Client: What surface does this minibinder cover on its target, the HxlR family transcriptional regulator from Terriglobus roseus?

The target sequence is MPVDRKRFSSCPIERTLAVLSGRWKAVVVLNLFSGSKRYSDLLRHATGVTERVLTQVLRELEEDGVVQKTDGFWRLTELGFNLIAAMNGLLAWGVQHANALPER

The starting design is SLTPEEEREMIEEAAQEARDLPPNIIIVISTGPEKTVRKVLQVARLLGKEKFKESPKAWEVWKEEMKKLVREKGKGVAPERKKYVEMALKEFSQ

Consultant: Two binder helices cover a mostly helical patch of aromatic and aliphatic side chains, interspersed with asparagines and serines. The structures and binding outcomes discussed here all come from computational prediction, with nothing measured. Each step makes one substitution in the template, meaning the best design so far, and is compared with it.

Client: What does D20E do?

Consultant: Asp20, in the binder's first helix, only grazes target Ser34 and Gly35. Glutamate is expected to hurt badly. No reliable bound arrangement emerges, which such marginal contacts do not explain.

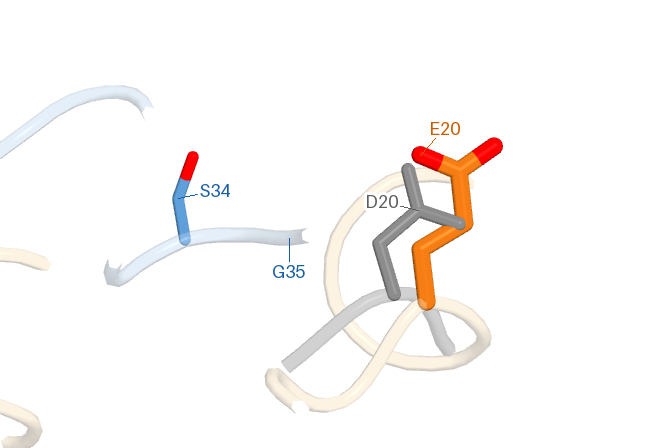
D20E laid onto the template's pose near target Ser34 and Gly35, with the old side chain gray, the new one orange and target residues blue. Throughout, dashed lines are the polar contacts of just the one model drawn; the discussion ignores those that don't recur across predictions.

Client: And L46Y, in the second helix?

Consultant: Leu46 rests against target Leu91, Ala92 and Val95. The variant is a far poorer predicted binder, with no dependable placement. Tyrosine may be too bulky and polar for this aliphatic patch.

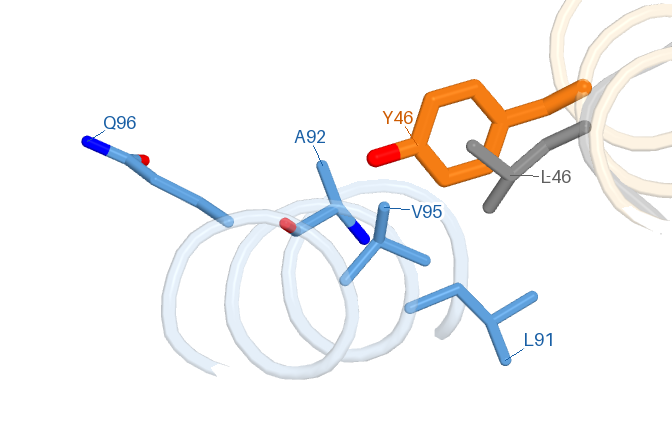
L46Y beside target Leu91, Ala92, Val95 and Gln96.

Client: What about N24Q?

Consultant: From the first helix, Asn24 hydrogen-bonds to the backbone of target Leu32 and Phe33 and leans on Phe81. The modelled interaction gets much weaker, and the pose becomes uncertain. Glutamine keeps the amide, but its extra carbon probably pushes that group out of register with the backbone.

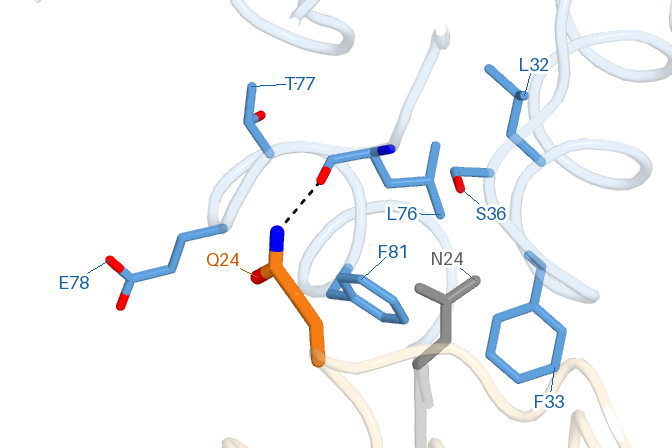
N24Q with target residues including Leu32, Phe33 and Phe81.

Client: How does L21A fare?

Consultant: Leu21, also in the first helix, covers target Phe33 and Ser34. Alanine makes a much poorer predicted binder. No convincing complex forms, perhaps because a methyl group leaves the aromatic ring too exposed.

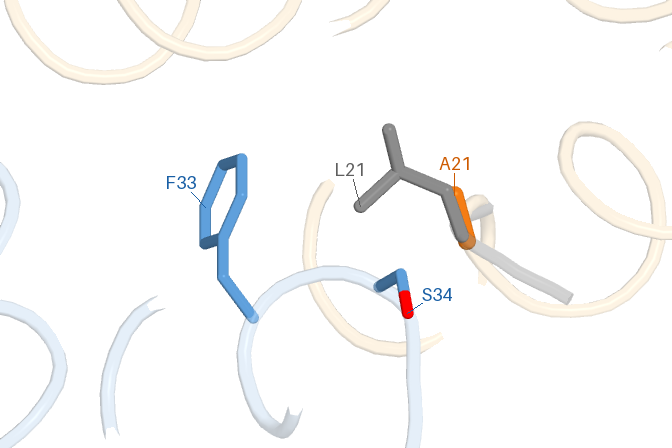
L21A next to target Phe33 and Ser34.

Client: And A44I?

Consultant: Ala44 meets target Phe33 from the second helix. This substitution is expected to hurt greatly. The binder has no settled position, suggesting that there is little room here for a large, branched side chain.

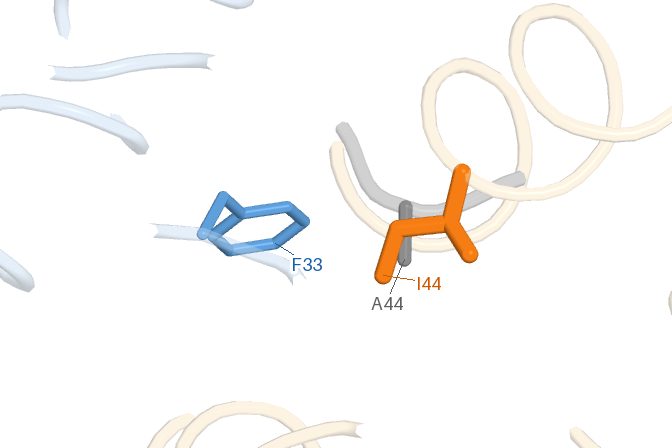
A44I facing target Phe33.

Client: What happens with L21V?

Consultant: This again replaces the leucine lying on target Phe33 and Ser34. The modelled interaction gets far weaker, leaving no trustworthy pose. Both valine and alanine are shorter than leucine, so reach seems to matter as well as hydrophobicity.

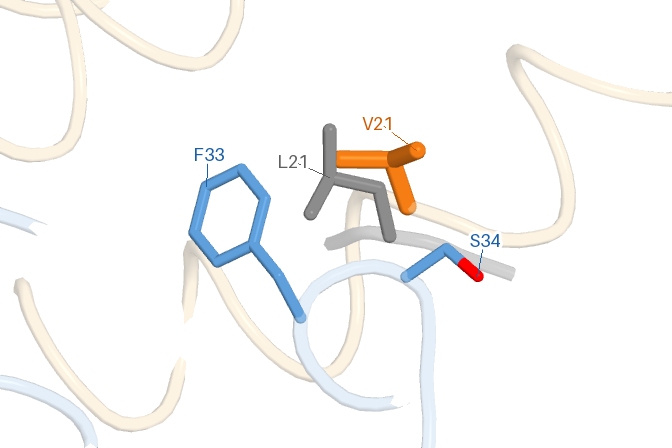
L21V alongside target Phe33 and Ser34.

Client: What does K39D do?

Consultant: Lys39, in the second helix, lies against target Ala85. Aspartate is expected to help, and this variant becomes the template. Asp39 keeps the Ala85 contact and adds packing and a hydrogen bond with target Asn88. Its short carboxylate is probably well placed to accept that bond from the amide.

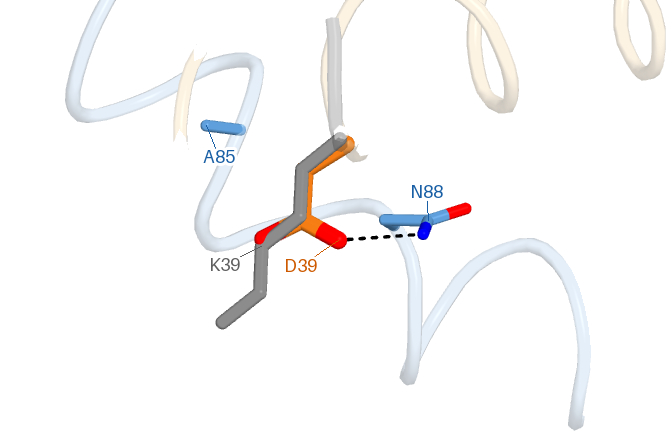
K39D with target Ala85 and Asn88.

Client: How about N24Y?

Consultant: Asn24 still bonds to the target backbone at Leu32 and Phe33 and touches Phe81. Tyrosine gives a far poorer predicted binder that cannot be placed with confidence. Together with glutamine, this suggests the site needs asparagine's particular length and bonding geometry.

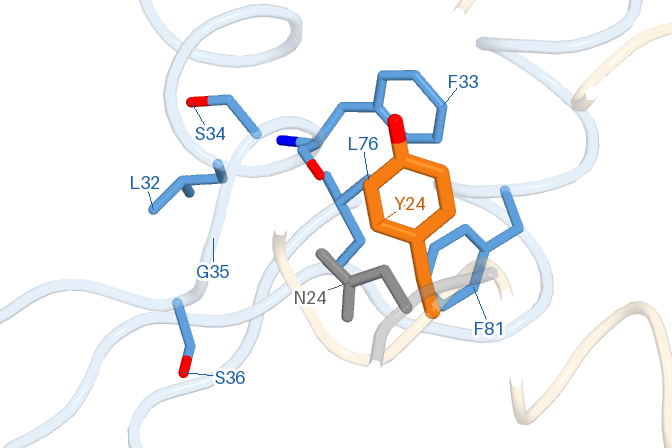
N24Y laid onto the template's pose, near target residues including Leu32, Phe33 and Phe81.

Client: And V43I?

Consultant: Val43, in the second helix, nestles among target Phe33, Ile84, Asn88 and Leu91. The modelled interaction gets much weaker, with no clear docking arrangement. Such an enclosed position may not accommodate even one extra carbon.

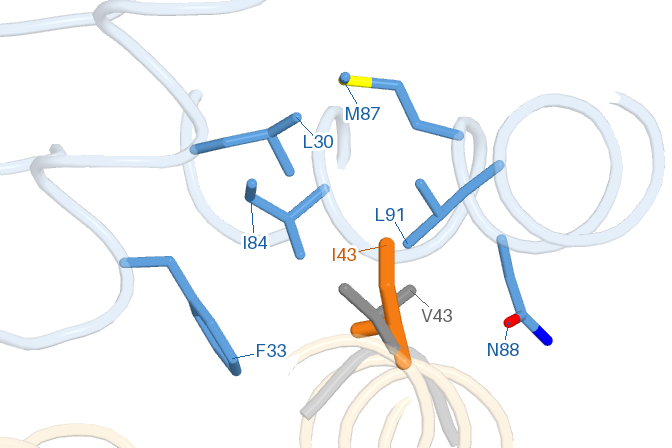
V43I among target Leu30, Phe33, Ile84, Met87, Asn88 and Leu91.

Client: What comes of I25L?

Consultant: Ile25, in the first helix, touches target Phe33 in this template. Leucine is expected to hurt. It still reaches the ring, so the contacts offer no clear explanation, though its different branching may fit less snugly.

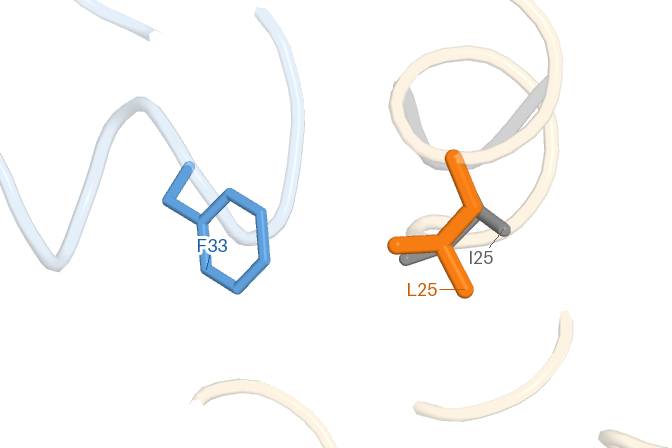
I25L against target Phe33.

Client: And I25M, at the same position?

Consultant: It replaces the same isoleucine on target Phe33, and the result is a much poorer predicted binder. Methionine keeps that contact, but binder Asn24 loses its bond to target Leu32, while binder Ile27 and Leu46 lose target Phe81 and Leu91, respectively. Isoleucine's shape may help seat both helices.

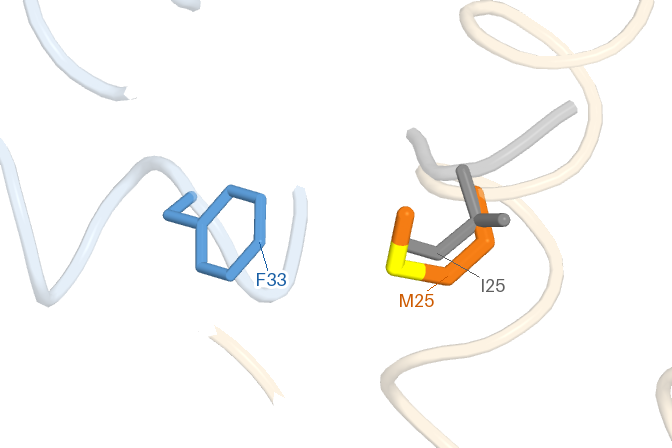
I25M beside target Phe33.

Client: What about V28I?

Consultant: Val28, in the first helix, sits on target Phe81. With isoleucine, the modelled interaction gets far weaker. The local contact survives, but binder Leu21, Ile25 and Ile27 part from target Ser34, Phe33 and Phe81, respectively. The added bulk plausibly levers the helix away.

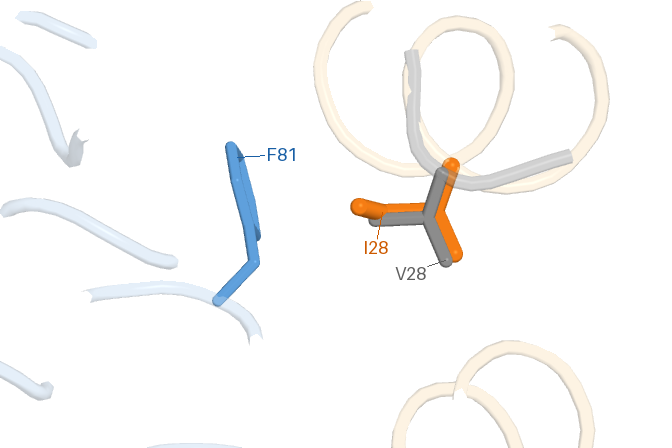
V28I next to target Phe81.

Client: How does Q42E turn out?

Consultant: Gln42, in the second helix, hydrogen-bonds to target Asn88. Glutamate is expected to hurt severely, and no credible pose remains. Its carboxylate cannot donate a hydrogen bond and may also repel the binder's nearby Asp39.

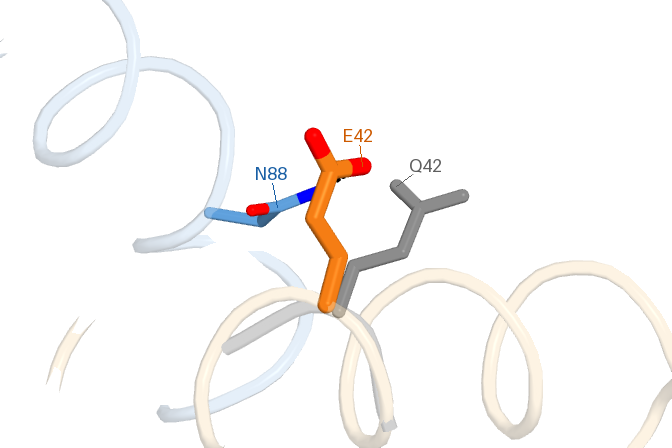
Q42E near target Asn88.

Client: And G32M?

Consultant: Gly32 lies in a binder loop and makes no consistent contact with the target. Methionine gives a better predicted binder, so the template now carries both K39D and G32M. Met32 settles against target Phe81, and binder Thr36 regains the hydrogen bond to target Asn82 seen in the starting design. The flexible, nonpolar side chain probably buries more of the ring.

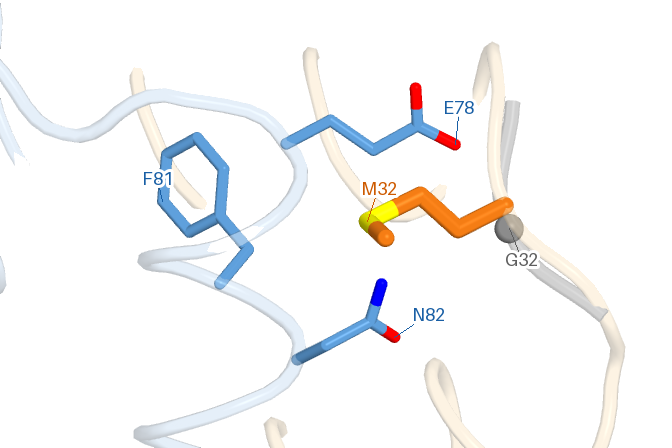
G32M with target Glu78, Phe81 and Asn82.

Client: What does T36Y do?

Consultant: Thr36 makes that bond to target Asn82 from the second helix. The modelled interaction gets much weaker. Tyrosine trades the bond for contact with target Ala85. Binder Met32 and Val40 gain contacts with target Asn82 and Ile84, respectively, but binder Glu50 comes close to the similarly charged target Glu103. The lost bond and the repulsion may outweigh the extra packing.

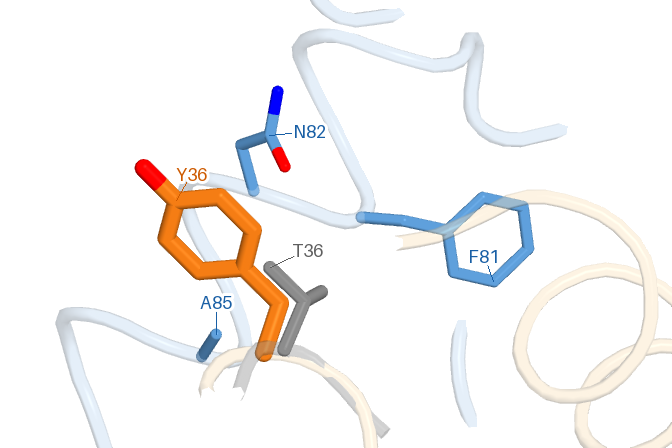
T36Y beside target Phe81, Asn82 and Ala85.

Client: How about E50H?

Consultant: Glu50, in the second helix, leans on target Val95. Predicted binding is about the same, so the template stays. Histidine leaves Val95 and merely brushes target Glu103, suggesting that this position contributes little.

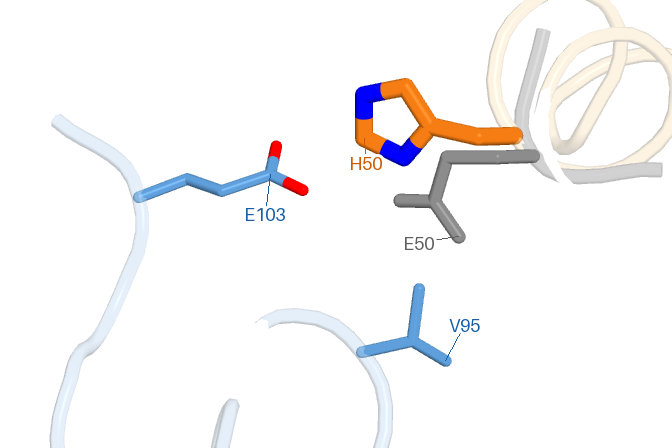
E50H near target Val95 and Glu103.

Client: What does V43I do in the current template?

Consultant: Val43 still contacts target Phe33, Ile84, Asn88 and Leu91. Again the variant is a far poorer predicted binder. This time it has a defined pose, in which Ile43 gains target Ala85, but both it and binder Ile25 lose Phe33. That supports the idea of a space sized for valine.

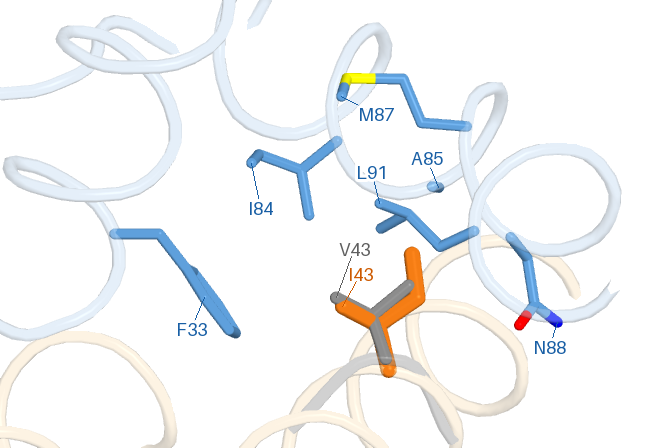
V43I among target Phe33, Ile84, Ala85, Met87, Asn88 and Leu91.

Client: And D20E in this template?

Consultant: Asp20 still skims target Ser34 and Gly35. The modelled interaction is essentially unchanged, and the template is kept. Glutamate makes the same faint contacts. Given its earlier large cost, the effect seems to depend on the rest of the binder, with a better-anchored design perhaps more forgiving.

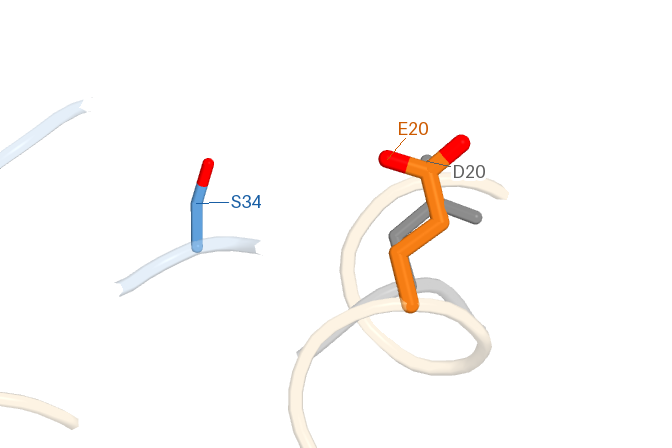
D20E next to target Ser34.

Client: Which design is best overall?

Consultant: The one carrying K39D and G32M, a far better predicted binder than the start, with a confidently modelled interface.

Its sequence is SLTPEEEREMIEEAAQEARDLPPNIIIVISTMPEKTVRDVLQVARLLGKEKFKESPKAWEVWKEEMKKLVREKGKGVAPERKKYVEMALKEFSQ

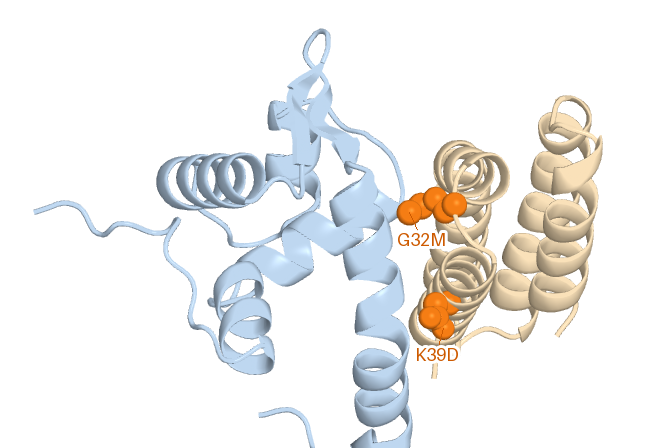
The whole final complex, with the target pale blue, the binder pale orange and the substituted Met32 and Asp39 side chains as orange spheres.

Client: So what does this target want from a binder?

Consultant: The predictions favor closely fitted nonpolar side chains around two target rings. Phe33 takes binder Leu21, Ile25, Val40, Val43, Ala44 and Leu47, while Phe81 takes binder Ile27, Val28 and the loop's Met32. Binder Leu46 covers the aliphatic patch around target Leu91. Positions 27, 40 and 47 are never varied, so their roles rest on contacts alone.

They also favor polar groups of matching reach: binder Asn24 for the target backbone, Thr36 for target Asn82, and Asp39 with a neutral Gln42 for target Asn88.

They argue against shortening binder Leu21, reshaping Ile25, making position 42 acidic, or adding bulk at 24, 28, 36, 43, 44 or 46, where in some cases a single extra carbon is costly. Positions 20 and 50 look more tolerant in the final design, but neither substitution there improves predicted binding.